Mutations in a minibinder against a Bacteroidota peptidase A2 domain-containing protein

The target is a peptidase A2 domain-containing protein from Bacteroidota.

Target sequence: MKHVVSLRLIELEENNYHLVLASQFPGGREYTWVIDTGASRSVFDLTLTECYTSLPEGEEMNVQSAGIGAPALEASLGILSPFSAGPLTFPPMKIALLDLTHINDLYFHAVGEKICGLIGSDFLMEHRAIIDFGKLEMVLMRPHKTRKPRS

Starting binder sequence: MKKPFKVTKMEYSSDSIEAEIEFEENGKKYRIRITASNVDKIKLEKLVKVIKDVFSKSKNRTELGEQLHILRKFVKGFLKVELEELN

In silico complex, binder last:
């Protein structure tokens, strides 16, 4: 069964568009993600400590590095709390943690909003995402092996 | 421990930024060069500040790379990042 979630388009400056997804975390916390098909791994704001538990130092994960990182370098990692977007609730997931304070200063100055992180291709592939820039929608499917029922 | 990145250049004008840092890893020396051009004058000051903060607060090359990746998305690819091994 497919589920449709609405996206918003943020224009940071002329011809610089970001697609964003609203989400809801436990405790009534609402946060905005940037969809980033150019990121191999999703990233979450390290300062939002109520939304994750840290993993031990020394674990490795490949993260997007602007061409300067080594593939096996250590990253700060955590287990993200369950969250929802539209009709869907997502289970806890392993995620890279990064302090986004400085980036959020730029975002807030530009558009009056902050982001909680980036949704990368790990999430998008797991949920077989279809991104529709024309409709500003994202279609998500659960990964499973059974055929969808037909009416 | 000392900060891993030594700033060796931080120059900027009305619409451009050129920054360089050097670091050592596994006995080898490296330079990262960051250039941005055609930057909006109003945003240039904030961008310089963010670049300085990212250099001073990143613990390792992986964190620096993650920060720069996100920053490049914000500035729509006007920010070029180059890594060079020094001999």
């Amino acid at each position: 069964m497919k589920h449709v979630v609405s996206l918003r388009l943020i224009e940071l400056e002329e011809n610089n568009y970001h697609l964003v997804l609203a989400s809801q975390f436990p405790g009534g916390r609402e946060y905005t993600w940037v969809i980033d098909t150019g990121a191999s791994r999703s990233v979450f704001d390290l300062t939002l400590t109520e939304c994750y538990t840290s993993l031990p130092e020394g674990e490795e994960m490949n993260v997007q590095s602007a061409g300067i990182g080594a593939p096996a370098l250590e990253a700060s990692l955590g287990i993200l709390s369950p969250f929802s977007a539209g009709p869907l609730t997502f289970p806890p997931m392993k995620i890279a943690l990064l302090d986004l304070t400085h980036i959020n200063d730029l975002y807030f100055h530009a558009v009056g909003e902050k982001i909680c992180g980036l949704i990368g291709s790990d999430f998008l592939m797991e949920h077989r995402a279809i991104i529709d820039f024309g409709k500003l929608e994202m279609v998500l499917m659960r990964p499973h092996k059974t055929r969808k029922p037909r009416s | 421990m000392k900060k891993p990145f030594k700033v060796t250049k931080m120059e900027y004008s009305s619409d451009s930024i050129e920054a360089e840092i050097e670091f050592e890893e596994n006995g080898k020396k490296y330079r990262i060069r960051i250039t941005a051009s055609n930057v909006d004058k109003i945003k240039l000051e904030k961008l310089v500040k963010v670049i300085k903060d990212v250099f001073s607060k990143s613990k390792n090359r992986t964190e620096l790379g993650e920060q720069l990746h996100i920053l490049r998305k914000f500035v729509k690819g006007f920010l070029k990042v180059e890594l060079e091994e020094l001999n």

Every structure and binding outcome here is computed, and none has been measured.

Round 1. F74P replaces a phenylalanine in the binder's helix 2 that rests against target L12 and Y107 and hydrogen-bonds through its backbone to target N16. Owing to this mutation, the predicted complex weakens greatly, and the starting design remains the current lead. The variant cannot be placed reliably on the target. Proline removes the aromatic ring and probably distorts the helix too.

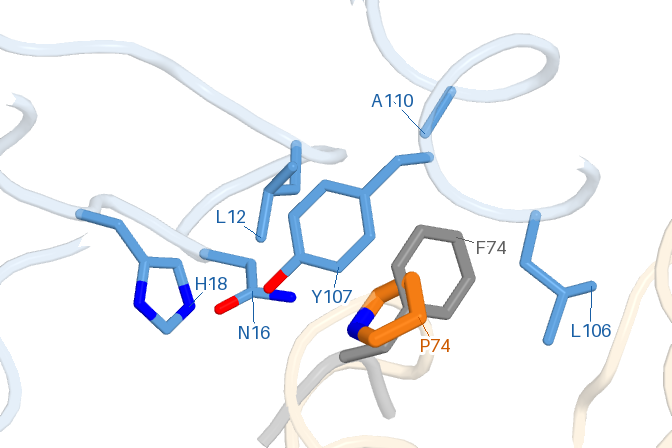
F74P near target L12, N16 and Y107, with the old side chain gray, the new one orange and target residues blue, as in all the close-ups. Here and below, any dashes link polar atoms that lie close in one sampled model; some don't hold up in repeat predictions, and the text doesn't count them.

Round 2. K46L changes a helix 1 lysine that lies against target H109. The predicted affinity holds about steady, and the mutation is not kept. Leucine touches target D105, L106 and H109, and binder K49 gains a salt bridge to D105. The added contacts bring no clear benefit, which suggests that this position tolerates both charged and nonpolar side chains.

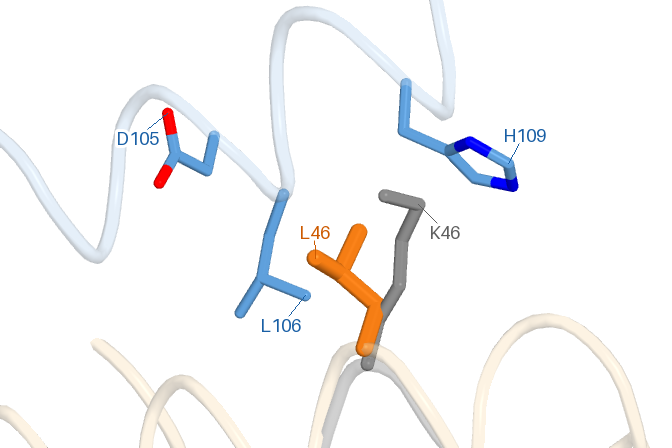
K46L beside target D105, L106 and H109.

Round 3. R61K and K73A both fall in helix 2. Binder R61 contacts target I68 and hydrogen-bonds to its backbone, while binder K73 forms a salt bridge with target D36 and a backbone hydrogen bond to target H18. Of the two designs, the better predicted binder is the current lead. The new residues only graze the target, and binder I32 and L64 also lose touch with target I68. Either the lost salt bridge or the looser hold on that loop could be responsible.

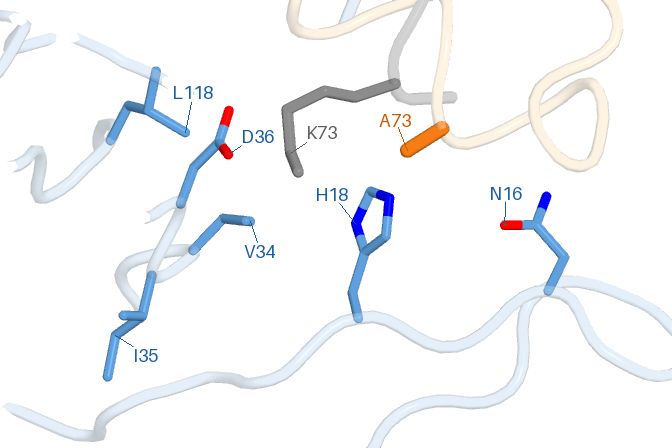
K73A with target N16, H18 and D36.

Round 4. R61P and K73R alter the same binder positions, which hold target I68 and D36 respectively. This variant is expected to bind far more weakly than the current lead, and it is dropped. No dependable binding arrangement emerges. Arginine preserves the positive charge, so a proline disturbing helix 2 is the likelier cause, although neither mutation is tested alone.

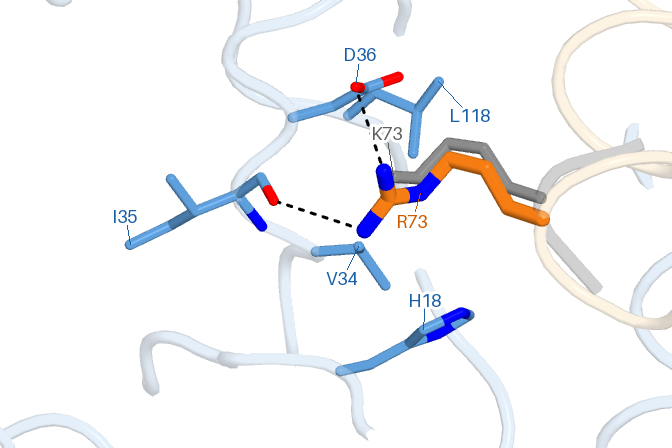
K73R with target H18, V34 and D36.

Round 5. K43F replaces a helix 1 lysine that forms a salt bridge with target E13 and a hydrogen bond to the backbone of target L12. R72A shortens a helix 2 arginine that brushes target A66. With these mutations the modelled complex weakens, so both are discarded. The phenylalanine lies against target L106, and the alanine makes no lasting contact. Leaving E13 without its positive partner may be costly, but the loss of R72 could also matter.

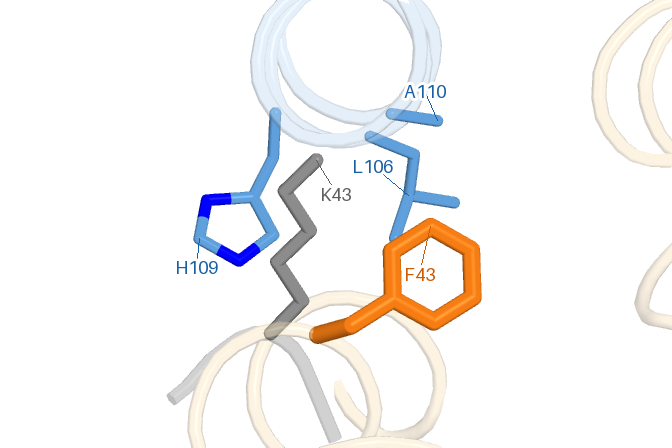
K43F near target L106, H109 and A110, with the old binder laid onto the new pose.

Round 6. R61S removes the binder arginine that bonds to the backbone of target I68, and L71Y enlarges a helix 2 leucine that meets target I103. Predicted affinity stays about level, and the current lead is unchanged. Serine only skims the target's I68 loop, while tyrosine spreads across target H102, I103 and L106. Binder N60 gains a hydrogen bond to the backbone of target E74. Gains and losses may cancel, or both positions may accept these substitutions.

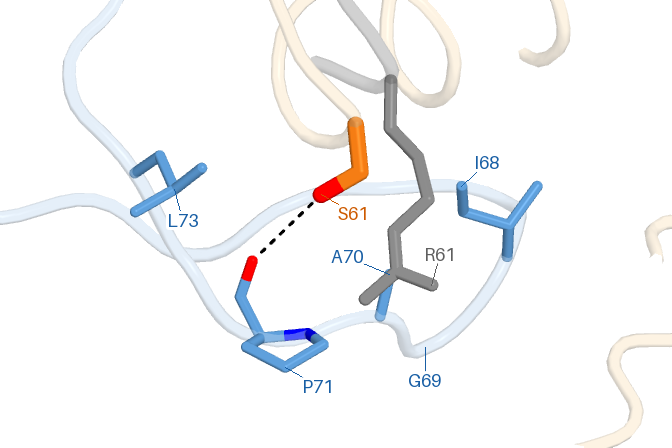
R61S beside target I68, A70, P71 and L73.

Round 7. H69Y replaces a helix 2 histidine that hydrogen-bonds to target D36 and touches target Q64. Between the current lead and this variant, the better predicted binder is the variant, which becomes the new lead. Tyrosine keeps the D36 bond, adds hydrogen bonds to the backbone of target G38 and A39, and fits against target D36, A39, Q64 and L118. Its longer reach probably lets the hydroxyl engage the polar loop while the ring covers nonpolar surface.

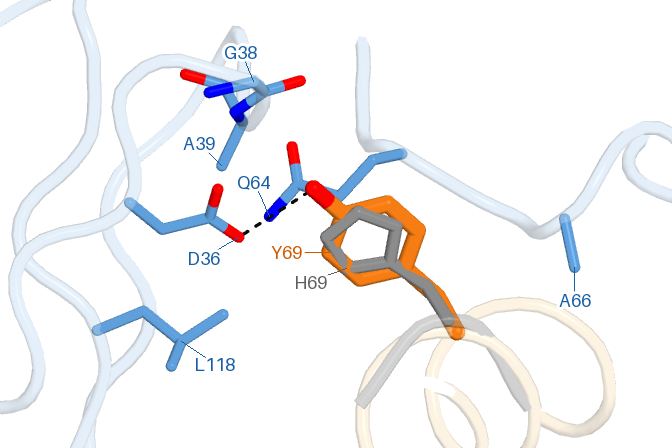
H69Y among target D36, G38, A39, Q64 and L118.

Round 8. R61L changes the binder arginine that, in the current lead, lightly touches target I68, G69, A70 and L73. The variant is expected to bind much more weakly and is set aside. Leucine only grazes target L73, binder T62 loses a hydrogen bond to the backbone of target A70, and binder L64 leaves target I68. A nonpolar side chain may suit this loop's backbone poorly, though the contacts do not fully explain so large a drop.

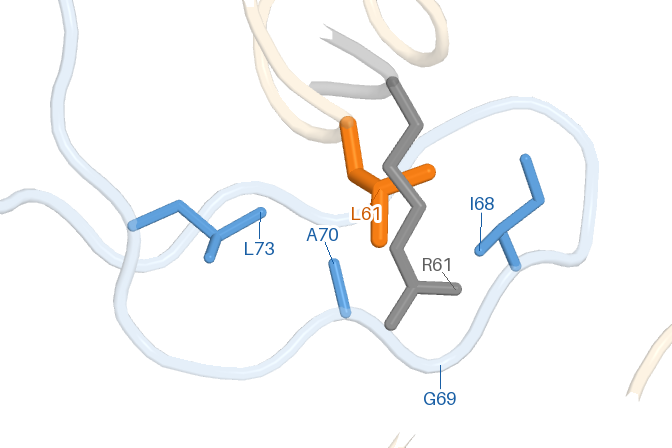
R61L next to target I68, G69, A70 and L73.

Round 9. D53E lengthens a helix 1 aspartate that touches target H102. Q67K replaces a helix 2 glutamine that contacts target L98 and hydrogen-bonds to the backbone of target D99. The complex is predicted to hold about as before, and neither mutation is kept. Glutamate forms a hydrogen bond to H102, while lysine retains the L98 contact but loses the D99 bond. One polar interaction may simply offset the other.

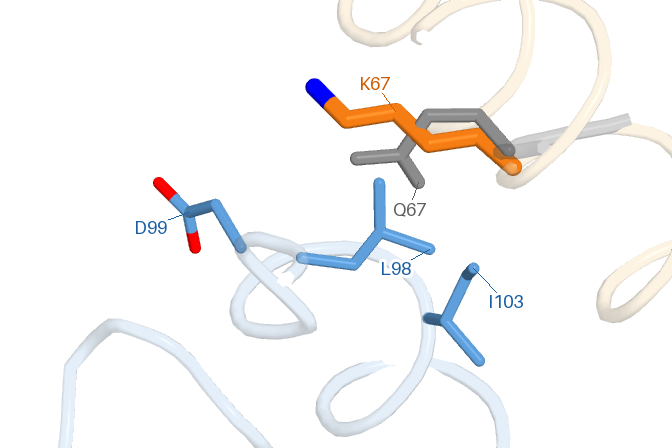
Q67K with target L98, D99 and I103.

Round 10. K46Q alters the binder lysine beside target H109, and Q67H alters the binder glutamine beside target L98 and D99. Computed affinity is essentially unchanged, so the current lead stays. The new glutamine still meets H109, and histidine reproduces both the L98 contact and the D99 backbone bond. Both positions appear to accept several kinds of side chain.

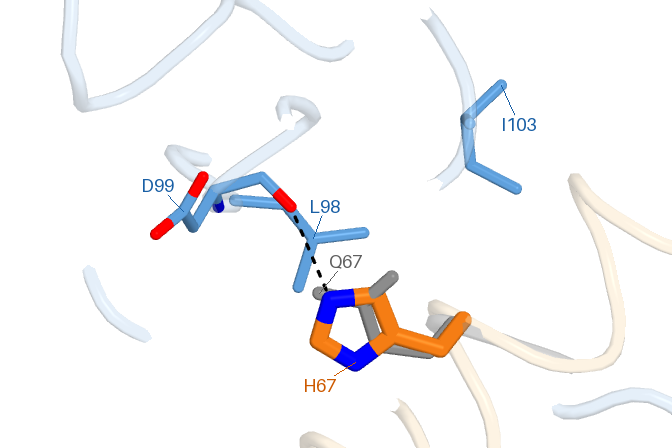
Q67H with target L98, D99 and I103.

Round 11. E66R and L68A lie in helix 2, where binder E66 rests against target V63 and L98, and binder L68 brushes target A66 and I68. Of the two designs, the current lead is by far the better predicted binder. The new arginine sits close to target R41, and the alanine falls out of contact. Repulsion between the positive charges is a plausible cause, though trimming the leucine may also unsettle the binder's own packing.

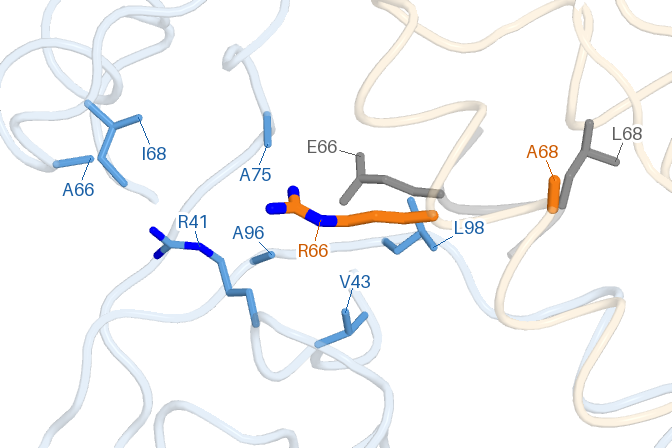
E66R and L68A with target R41, A66, I68 and L98.

Round 12. K59H changes a binder loop lysine that grazes target S76, and R72I changes the helix 2 arginine that grazes target A66. The variant is predicted to show far weaker binding than the current lead, and it is not carried forward. Neither new residue holds on to the target, and binder T62 and L64 lose their contacts with target A70 and I68 respectively. The slight original contacts do not account for the size of the effect.

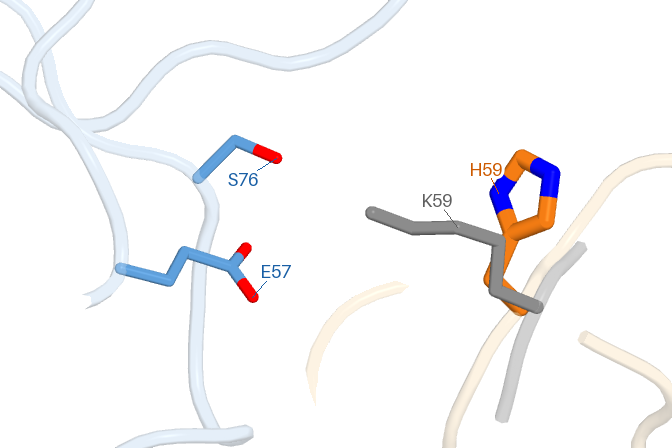
K59H near target E57 and S76.

Round 13. D53K and V54I are neighbours in helix 1. Binder D53 lies against target H102, and binder V54 has no persistent contact with the target. Owing to the pair, the predicted complex strengthens, and this variant becomes the current lead. Lysine still meets H102, isoleucine just reaches target I103, and binder K46 gains contact with target L106. Helix 1 may sit more snugly against the target helix, but the changes are subtle and neither mutation can be credited alone.

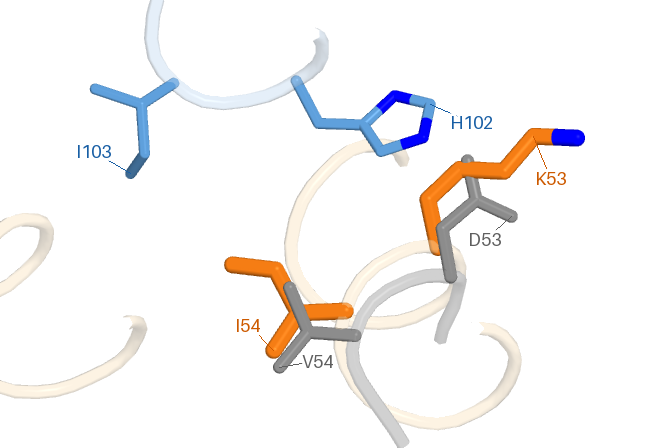
D53K and V54I beside target H102 and I103.

Round 14. K43I removes the binder lysine that bonds to target E13 and the backbone of target L12. F78R replaces a binder loop phenylalanine that stays clear of the target. Predicted affinity rises, and both mutations join the current lead. Isoleucine lightly touches target E13, L106 and H109, while R78 takes over the salt bridge to E13. Binder I42, L47 and F74 gain contacts with target H109, L106 and A110 respectively. Unlike in round 5, E13 keeps a positive partner, which may let position 43 turn nonpolar without penalty.

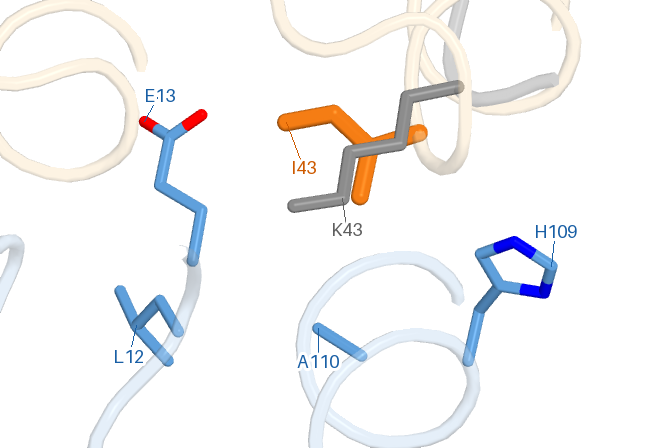
K43I with target L12, E13, H109 and A110.

Round 15. E66F replaces the binder glutamate against target V63 and L98. F74L shrinks the binder ring that sits among target L12, L106, Y107 and A110. Of the two designs, the better predicted binder is the current lead, which is retained. F66 covers target V43, V63, Q64, A96 and L98, while L74 gains target I103 but loses A110. Binder Y69 also parts from target L118. Leucine may fill the pocket less well, or the new ring may displace helix 2.

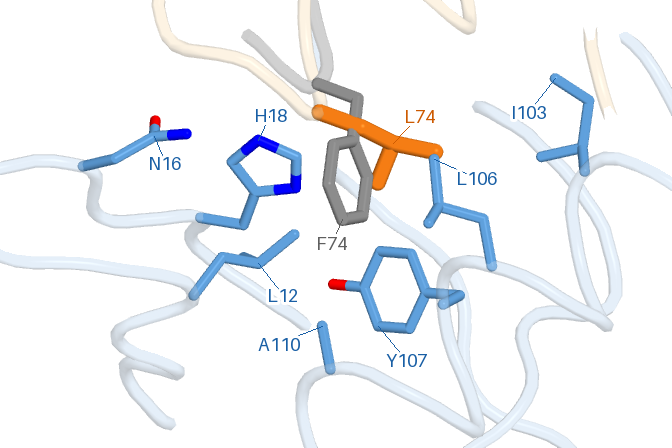
F74L among target L12, I103, L106, Y107 and A110.

Round 16. K76G removes a binder loop side chain that lies against target N16, at a position that also hydrogen-bonds to the backbone of target N15. The variant is expected to bind more weakly than the current lead and is dropped. Glycine only skims N16, the N15 bond disappears, and binder L47 loses target L106. The lysine probably anchors this edge of the interface, and glycine may also loosen the loop.

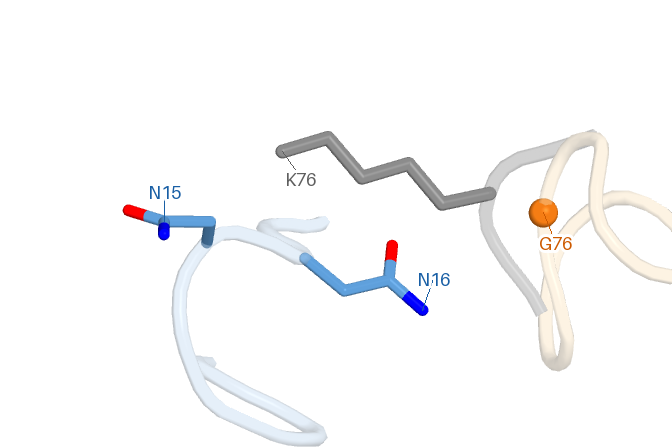
K76G beside target N15 and N16.

Round 17. G65Y adds a large ring at a helix 2 glycine that lies close to target Q64, S65, A66 and I68. With this mutation the predicted complex weakens, and the current lead stands. Tyrosine finds no stable contact, and binder I32, R61 and L64 all lose interactions with target I68. The glycine probably leaves room for this target loop, which the ring pushes away.

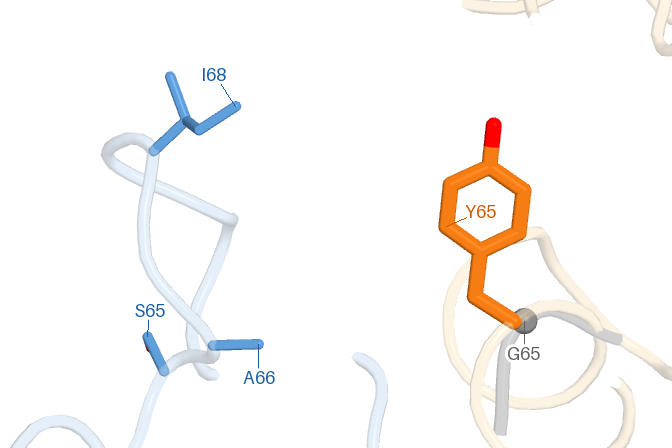
G65Y near target S65, A66 and I68.

The best design overall comes from round 14 and carries K43I, D53K, V54I, H69Y and F78R. It is predicted to bind far better than the starting design, and its interface is modelled with confidence.

Final binder sequence: MKKPFKVTKMEYSSDSIEAEIEFEENGKKYRIRITASNVDKIILEKLVKVIKKIFSKSKNRTELGEQLYILRKFVKGRLKVELEELN

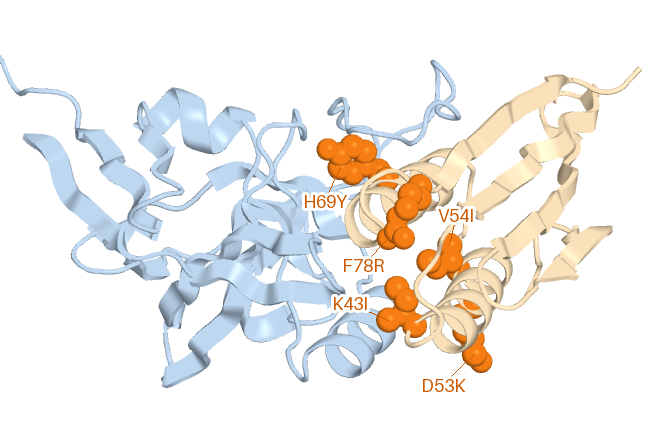
The final complex, with the target pale blue, the binder pale orange and the side chains that differ from the start as orange spheres.

The predictions favor an interface built around the binder's helix 2. Position 69 does best with a tyrosine that bonds to target D36 and the G38 and A39 backbone, the only gain traced to a single mutation. Binder K73 supplies a positive charge to the same aspartate. Nonpolar I70 and L71 cover target I103, and an aromatic F74 fills the space among target L12, L106, Y107 and A110.

Around this core, the models favor helix 1 lying along the target helix, with binder L47 and V50 on target L106 and binder K53, introduced together with I54, at target H102. They also favor a positive partner for target E13, here binder R78, and a lysine at binder 76 for target N15 and N16. Target I68 is held by binder I32, R61, L64 and L83, with glycine at 65 apparently making room. Binder positions 46 and 67 look tolerant.

The predictions argue against proline in helix 2, bulk at 65, leucine at 61 and glycine at 76. Less certainly, because the evidence comes from paired mutations, they disfavor a positive charge at 66 near target R41 and the replacement of R72. Additional contacts do not by themselves ensure better predicted binding, and several variants predicted to be weaker share a loosened hold on target I68.